User: The target is a bacterial polymerase beta nucleotidyltransferase domain-containing protein, possibly just one domain of it: MKFDKAVLFGSYVAGRPEEYSDIDIGLFMDRLDDNVDYLKLMSSLYHVAMEIDVLIEPHLFIREEDKSGFGEEIEKKGVVIEENR

The starting nanobody, numbered sequentially along its chain, is: EVQLVESGGGLVQPGGSLRLSCAASGFTLSSIGAAWFRQAPGKEREGVSGINTFSGRTYYADSVKGRFTISSDNAKNTVYLQMNSLRPEDTAVYYCARPGGFRGFRLSEGWYDYWGKGTLVTVSS

Predicted complex (target, then binder):
């Protein structure tokens, strides 16, 4: 609920070979919210993802923490699957 | 404030062992992937090993498989790299890194937003 965009990425992102074959879903938000239990949130997301496909891995991107710019690149180049304004 | 502090580096002879520690503060490791990178003089920084502390998945660069073991102690908020059968080519500054947000690991340097200052490992006769 605290994220405003979901993006499919992984094999779409140019980079070094990885030793996994995961389906990567990036969830984006601007900043951390102190009222949110992120451990519980991520546990729920992993459970839902594994029921759909055990290869799906959710990742939470915080734009305020994107010092490398990699999150911005994923947001621009990934396949948007959900966006909340 | 997110901080990563590496320790355990030093001088060791070929065939020896070292255990590196990465103490994390300002966040809880149990929900975030972490990785070790290294940079030898004159070379680009390369991924060595990573762990998704939530799922338990681990990764090793081919050059260190069978010799290095990554692990975590979530109660101590610390990630370890056990390095055995060390070789001169393992000489480098070793860095601990984590991504921004709550994400697993990848060995791409750009995946990571927070870096430690590094600990020097020298493997030499």
């Amino acid at each position: 609920m605290k994220f405003d965009k979901a993006v499919l990425f992984g094999s779409y992102v140019a980079g070094r070979p990885e030793e996994y074959s995961d389906i990567d879903i990036g969830l984006f938000m601007d900043r951390l919210d102190d009222n949110v239990d992120y451990l519980k949130l991520m546990s729920s997301l992993y459970h839902v993802a594994m029921e759909i496909d055990v290869l799906i891995e959710p990742h939470l991107f915080i734009r305020e923490e994107d010092k490398s710019g990699f999150g911005e690149e994923i947001e621009k180049k990934g396949v948007v699957i959900e966006e909340n304004r | 404030e997110v901080q990563l502090v590496e320790s355990g580096g030093g001088l060791v002879q070929p065939g020896g062992s070292l255990r590196l520690s990465c103490a994390a503060s300002g966040f809880t490791l149990s929900s975030i992937g972490a990785a070790w990178f290294r940079q030898a003089p004159g070379k680009e920084r390369e991924g060595v090993s990573g762990i998704n502390t939530f799922s338990g998945r681990t990764y090793y660069a081919d050059s260190v498989k069978g010799r290095f073991t990554i692990s975590s102690d979530n109660a101590k908020n610390t990630v370890y790299l056990q390095m055995n059968s060390l070789r001169p080519e393992d000489t480098a500054v070793y860095y601990c890194a984590r991504p921004g947000g709550f994400r697993g690991f990848r060995l791409s340097e750009g995946w990571y937003d927070y870096w430690g200052k590094g600990t020097l490992v020298t493997v030499s006769s």

Model: All structures and binding effects here are computed rather than measured, so they may be mistaken.

User: Does Phe54Thr weaken or strengthen the binder's grip on the target?

Model: It is predicted to weaken it. Phe54, in CDR2, rests against Ser43 and Tyr46 on a target helix, and with threonine there is no reliable pose. A short, polar side chain probably covers too little of that surface.

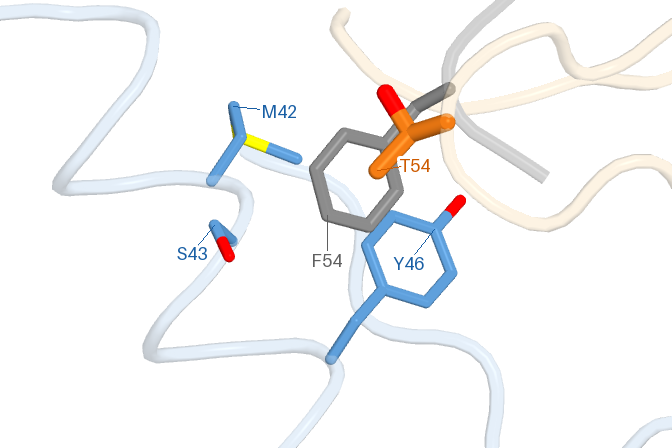
Phe54Thr near Met42, Ser43 and Tyr46, with the old side chain gray, the new one orange and target residues blue. In every panel, a dashed line is a polar contact in that particular model; the text follows the consensus of the predictions, so the two can differ.

User: Does Gly110Phe make this a better binder?

Model: No, a worse one by prediction. The backbone of Gly110, in CDR3, hydrogen-bonds to the target's Ser68. The variant cannot be placed with confidence, so what the ring does there is unclear.

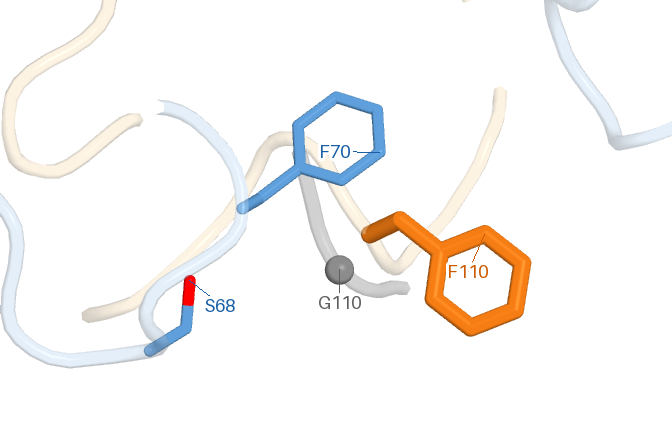
Gly110Phe beside the target's Ser68 and Phe70.

User: Is binding diminished in the Gly104Lys variant?

Model: Yes, predicted binding is diminished. Gly104, in CDR3, makes a backbone hydrogen bond to His59 on a target strand, and lysine leaves the docking uncertain. This close approach may favor having no side chain.

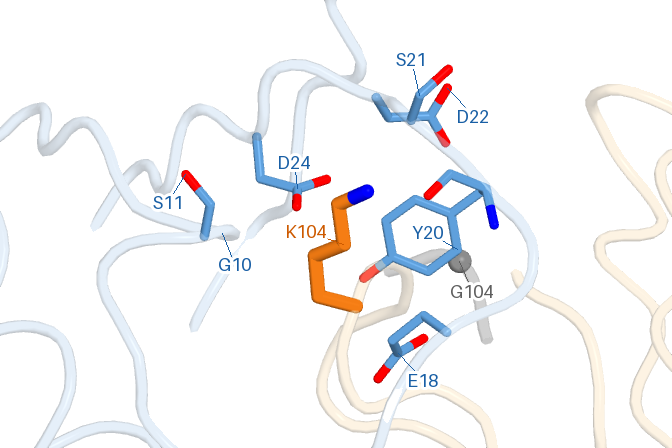
Gly104Lys laid onto the incumbent's pose, near the target's Tyr20, Ser21, Asp22 and Asp24.

User: Does Phe27Arg loosen or tighten the grip?

Model: It tightens it greatly in the model, and this variant becomes the incumbent. Phe27, in CDR1, has no lasting target contact, whereas arginine packs against the target's Leu32 and forms a salt bridge with its Glu65. The binder's Arg98 gives up its own bridge to Glu65, while its Glu1 gains one to the target's Lys67. Arginine's long stem and charged tip seem well suited to these neighbors.

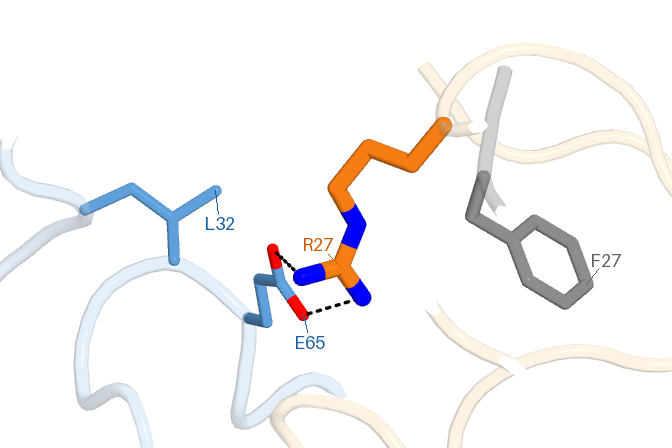
Phe27Arg with the target's Leu32 and Glu65.

User: Does Arg103Val improve the binder?

Model: No, it is predicted to be far worse. Arg103, in CDR3, lies along the target's His59, Leu60 and Phe61, and valine yields no dependable pose. The short, branched replacement probably cannot span that strand.

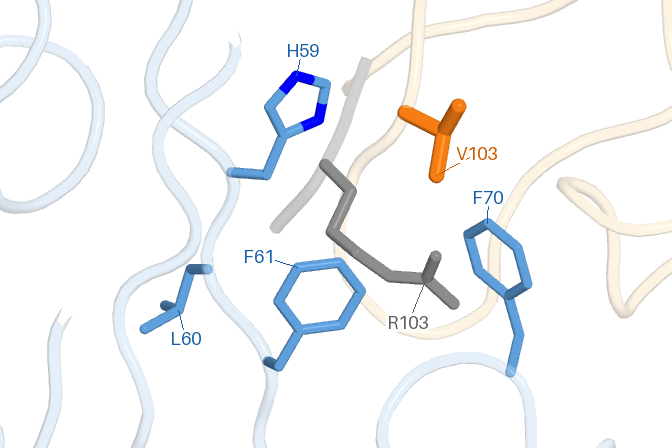
Arg103Val by the target's His59, Leu60, Phe61 and Phe70.

User: Is binding reduced with Gly101Ile?

Model: Yes, sharply, according to the prediction. Gly101, in CDR3, hydrogen-bonds through its backbone to the target's Glu65. With isoleucine the complex no longer settles, perhaps because the side chain crowds the target or restricts the loop's shape.

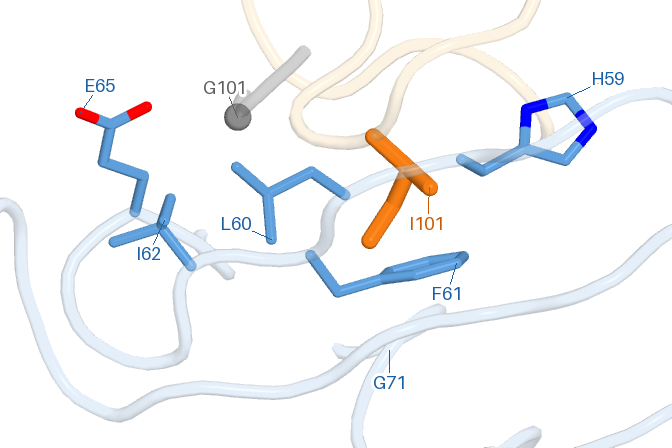
Gly101Ile laid onto the incumbent's pose, near the target's Leu60, Phe61, Ile62 and Glu65.

User: Do Tyr112Phe and Tyr114Asn together weaken or strengthen the grip?

Model: They are expected to weaken it greatly. In CDR3, Tyr112 only grazes the target's Ser68, while Tyr114 packs against its Lys67. No convincing pose remains. Losing the ring at 114 is a plausible cause, but the two effects cannot be separated.

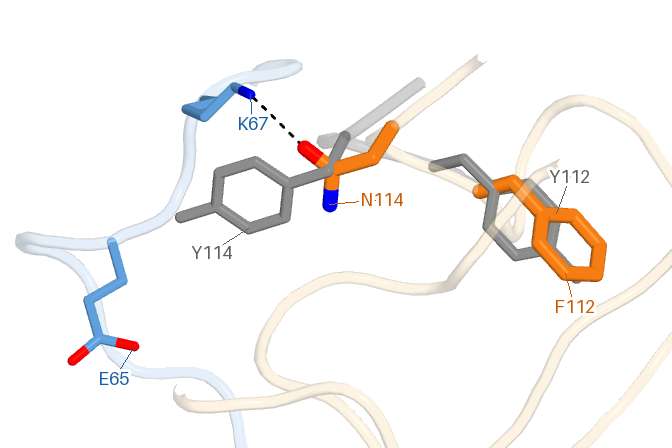
Tyr114Asn and Tyr112Phe, with the target's Glu65 and Lys67.

User: Does Gly110Ala make a better binder?

Model: No, the prediction is about the same, and the incumbent stays. Alanine keeps the backbone hydrogen bond to the target's Ser68, and the binder's Phe102 picks up contact with the target's Leu39. A methyl group appears tolerated without adding much.

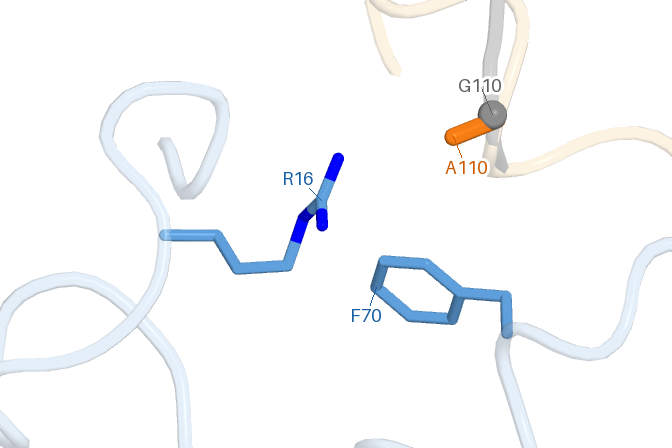
Gly110Ala near the target's Arg16 and Phe70.

User: Is binding diminished by Arg57Gly with Asp113Glu?

Model: Yes, modelled binding is diminished. Glycine removes the salt bridge from the binder's Arg57, in CDR2, to the target's Asp22. In CDR3, Glu113 keeps aspartate's hydrogen bonds to the target's Lys67 and Ser68 but stops packing on Lys67. Other CDR3 contacts shift, and Gly110 loses its bond to Ser68. Either mutation could be responsible.

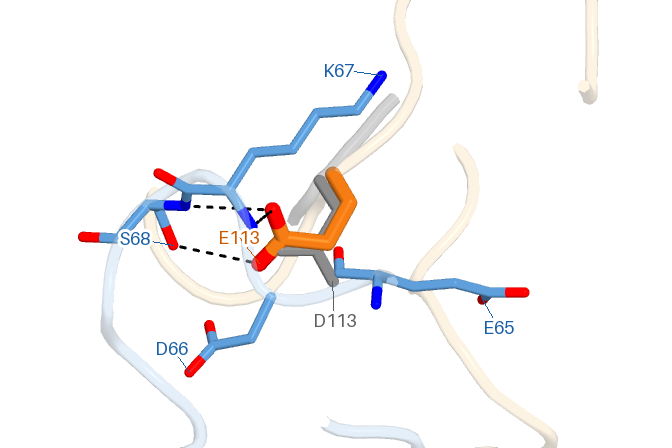
Asp113Glu beside the target's Glu65, Asp66, Lys67 and Ser68.

User: Do Phe54Tyr and Asp113Arg loosen or tighten the grip?

Model: They loosen it greatly in the prediction, leaving no trustworthy pose. In the incumbent, Phe54 covers the target's Leu39, Met42, Ser43 and Tyr46, and Asp113 hydrogen-bonds to its Lys67 and Ser68. One mutation adds a hydroxyl at a largely nonpolar patch and the other reverses a charge, but this step cannot apportion the loss.

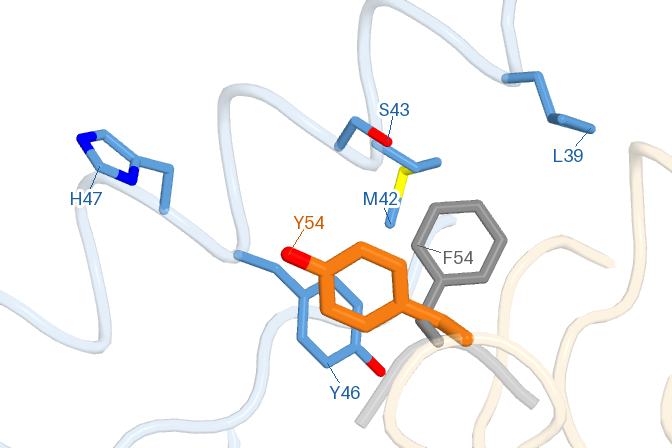
Phe54Tyr laid onto the incumbent's pose, by the target's Leu39, Met42, Ser43 and Tyr46.

User: Does Leu29Gln make this a better binder?

Model: Yes, it is predicted to, and it joins Arg27 in the new incumbent. Leu29, in CDR1, makes no consistent contact. Glutamine hydrogen-bonds to the backbone of the target's Val36, Tyr38 and Leu39 and packs against Asp37 and Tyr38. Its amide can both donate and accept, which likely suits the exposed backbone where a helix begins. Smaller shifts follow, including a hydrogen bond from the binder's Tyr114 to the target's Glu65.

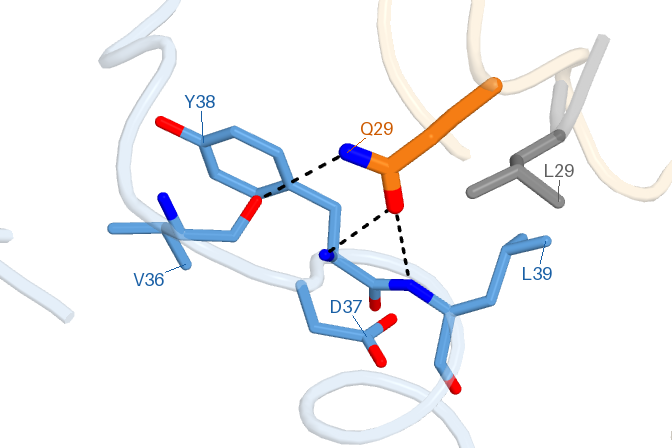
Leu29Gln with the target's Val36, Asp37, Tyr38 and Leu39.

User: Is binding reduced in the variant with Gly100Arg and Ser108Ala?

Model: Yes, computed binding falls steeply. Within CDR3, Gly100 brushes the target's Leu60 and Glu65, and Ser108 hydrogen-bonds to the backbone of its Ala14. The variant finds no secure placement. Crowding by arginine, loss of the serine hydroxyl, or both could explain it.

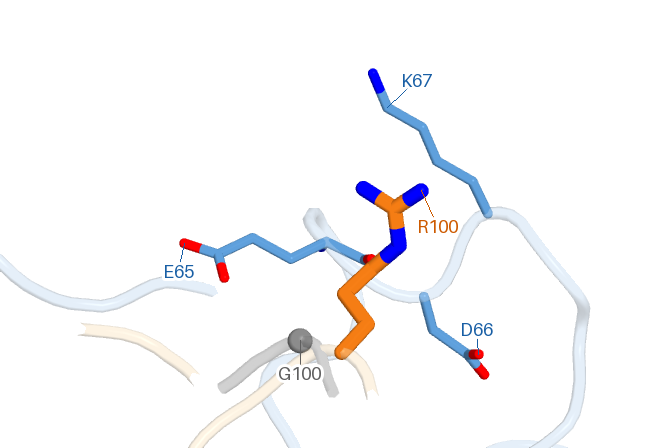
Gly100Arg near the target's Glu65, Asp66 and Lys67.

User: Does Gly104Ala weaken or strengthen the grip?

Model: It weakens the predicted grip. Alanine retains the backbone bond to the target's His59 and touches its Glu57. However, the binder's Arg106 loses its salt bridge to that glutamate, although the binder's Arg57 gains one to the target's Asp22. Taken with the lysine result, this suggests even a methyl group disturbs the local fit.

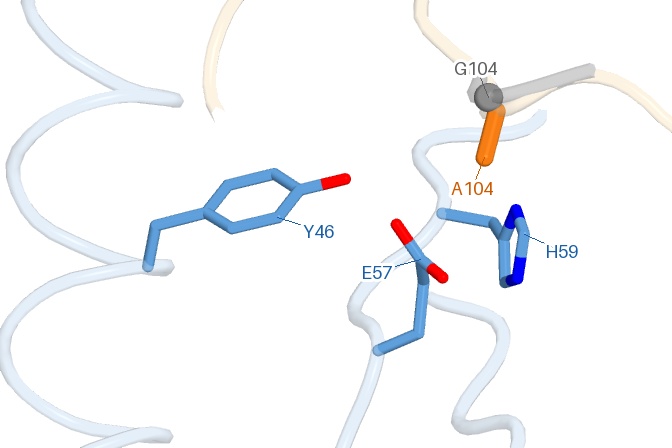
Gly104Ala by the target's Tyr46, Glu57 and His59.

User: Does Tyr114Phe improve the binder?

Model: No, it is essentially no different in the model, so tyrosine stays. Phenylalanine gives up the hydrogen bond to the target's Glu65 but packs against both Glu65 and Lys67. The hydroxyl seems dispensable when the ring remains.

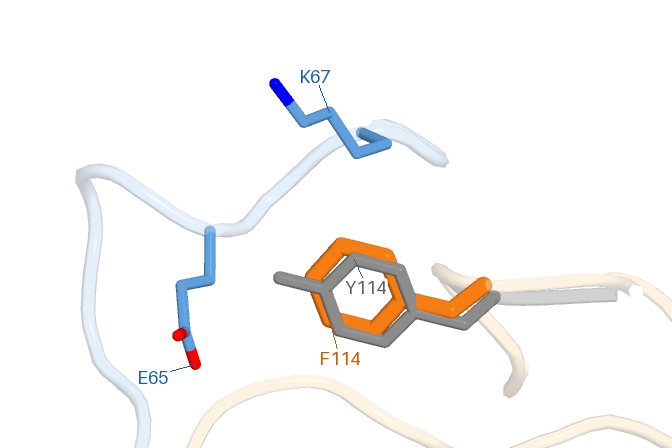
Tyr114Phe beside the target's Glu65 and Lys67.

User: Is binding diminished with Asp113Arg alone?

Model: Yes, it is predicted to be greatly diminished, with no credible pose. Asp113 sits near the target's like-charged Asp66, but it also hydrogen-bonds to Ser68 and to the backbone of Lys67 and Ser68. Arginine cannot accept hydrogen bonds as a carboxylate does, which probably outweighs any relief of repulsion. This mutation could by itself explain the earlier loss alongside Phe54Tyr.

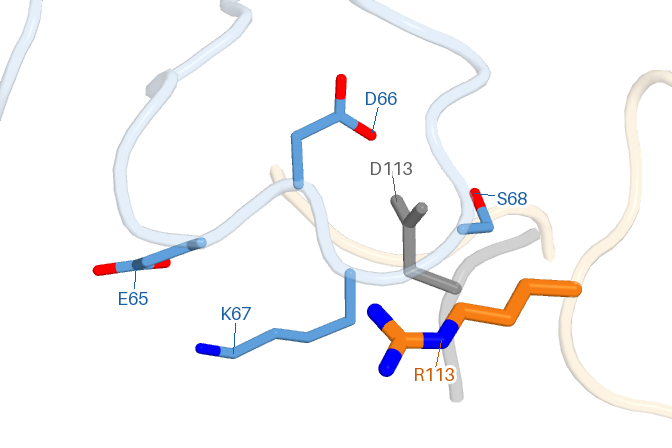
Asp113Arg with the target's Glu65, Asp66, Lys67 and Ser68.

User: Do Ser30Phe and Phe102Trp loosen or tighten the grip?

Model: They loosen it in the model. Ser30, in CDR1, skims the target's Leu39, and phenylalanine finds no stable contact. In CDR3, Trp102 preserves phenylalanine's backbone bond with the target's Leu60 and its packing on Tyr38, Met42 and Leu60, but loses Leu32 and Leu39. The binder's Gln29 also loses its bond to Leu39, and Arg106 its bridge to the target's Glu57. The larger ring may fit this pocket less well, though neither mutation is tested alone.

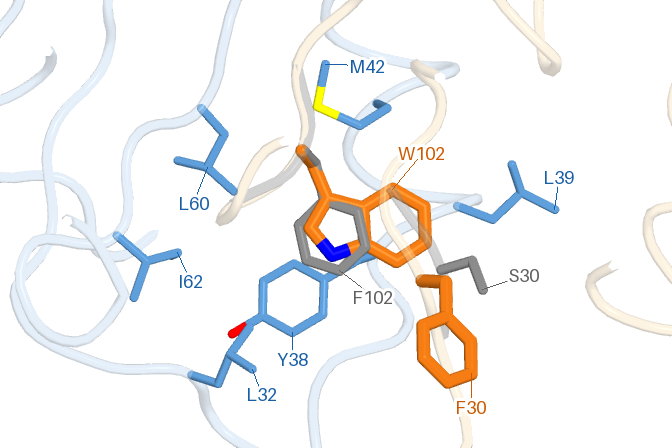
Phe102Trp and Ser30Phe, with the target's Leu32, Tyr38, Leu39, Met42 and Leu60.

User: Do Phe54Leu and Gly110Trp make a better binder?

Model: Yes, by prediction they do, and both enter the incumbent. Leu54 keeps contact with the target's Ser43 and Tyr46 and adds Met42, plausibly because a flexible hydrophobic side chain fits that helix. Trp110 loses the backbone bond to the target's Ser68 and only lightly touches Ser68 and Phe70, while the binder's Tyr114 loses its bond to Glu65. Neither mutation can take sole credit, and the contacts do not explain why tryptophan is accommodated here when phenylalanine at 110 fares poorly.

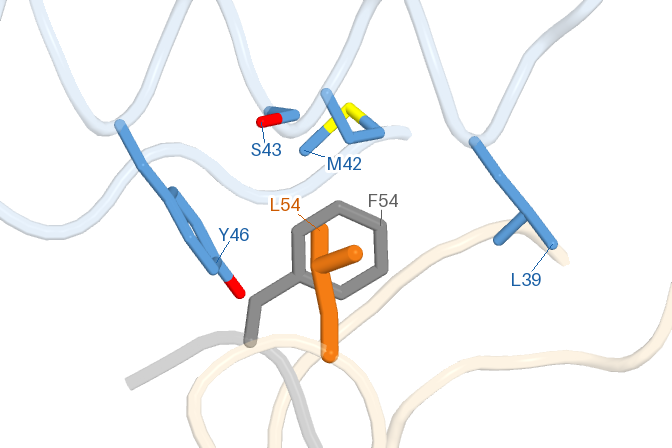
Phe54Leu against the target's Leu39, Met42, Ser43 and Tyr46.

User: Is binding reduced by Asn52Asp with Tyr114Phe?

Model: No, predicted binding is about unchanged, and the incumbent stands. Asp52, in CDR2, keeps asparagine's hydrogen bond to the target's Tyr46 but puts a negative charge near its Glu57. Phe114 again packs against the target's Glu65 and Lys67, while the binder's Glu1 loses its bridge to Lys67. Both swaps preserve shape, which may be why they are tolerated.

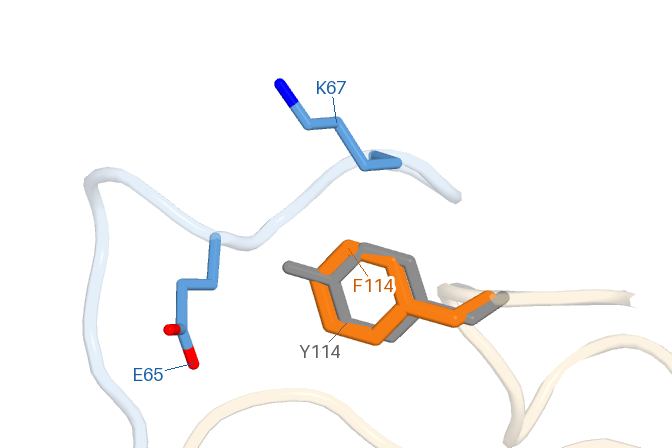
Tyr114Phe near the target's Glu65 and Lys67.

User: Do Gln29Tyr and Asp113Glu weaken or strengthen the grip?

Model: They are predicted to weaken it greatly, and the pose becomes unreliable. Tyrosine removes the amide that bonds to the target's backbone at Val36, Tyr38 and Leu39, while glutamate lengthens the side chain that holds its Lys67 and Ser68. Glu113 keeps those bonds in an earlier variant, so suspicion leans toward Tyr29, without proof.

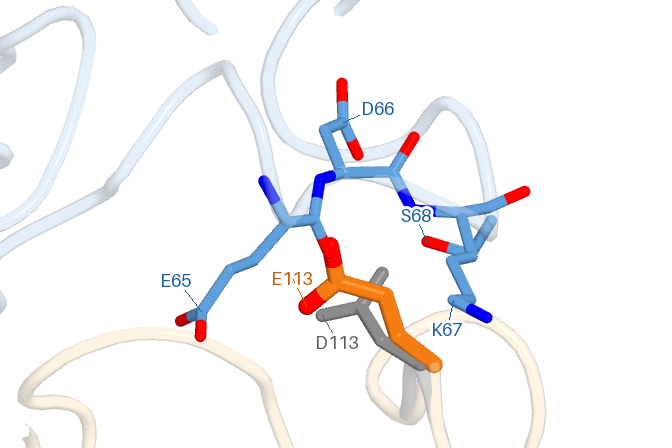
Asp113Glu laid onto the incumbent's pose, by the target's Glu65, Asp66, Lys67 and Ser68.

User: Which design is best overall, and what does this target want?

Model: The best carries Phe27Arg, Leu29Gln, Phe54Leu and Gly110Trp. It has a confidently modelled interface and is predicted to bind far better than the start: EVQLVESGGGLVQPGGSLRLSCAASGRTQSSIGAAWFRQAPGKEREGVSGINTLSGRTYYADSVKGRFTISSDNAKNTVYLQMNSLRPEDTAVYYCARPGGFRGFRLSEWWYDYWGKGTLVTVSS

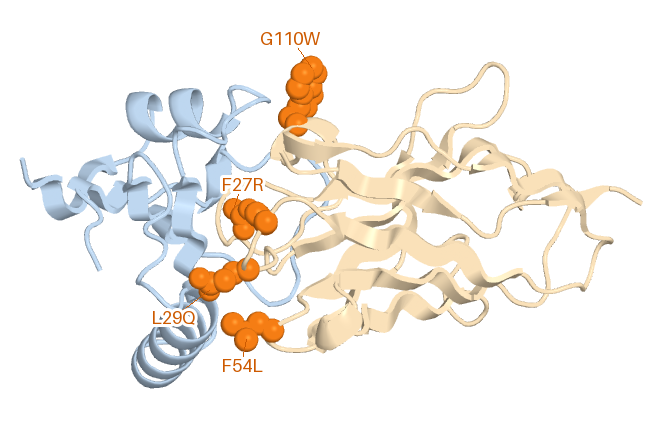
The final complex, with the target pale blue, the binder pale orange and side chains that differ from the start as orange spheres.

The predictions favor a CDR3 lying closely along the target's strand from His59 to Phe61, with glycines at binder positions 101 and 104 and a long arginine at 103. Phe102 fills the hydrophobic pocket around the target's Tyr38, Met42 and Leu60. Trp111, never varied, packs against the target's Phe9, His59 and Phe70, and Arg106, also unvaried, pairs with its Asp24 and Glu57. Aspartate at binder position 113 holds the target's Lys67 and Ser68, with an aromatic ring at 114 alongside.

The clearest predicted gains come from CDR1: arginine at 27 for the target's Glu65, and glutamine at 29 for its backbone from Val36 to Leu39. Position 54 appears to want a sizeable hydrophobic side chain against the target's Met42 and Tyr46, with leucine favored in combination with Trp110.

The predictions argue against adding side chains at 101 or 104, shortening 103 to valine, placing threonine at 54 or phenylalanine at 110, and reversing the charge at 113, even with the target's Asp66 close by.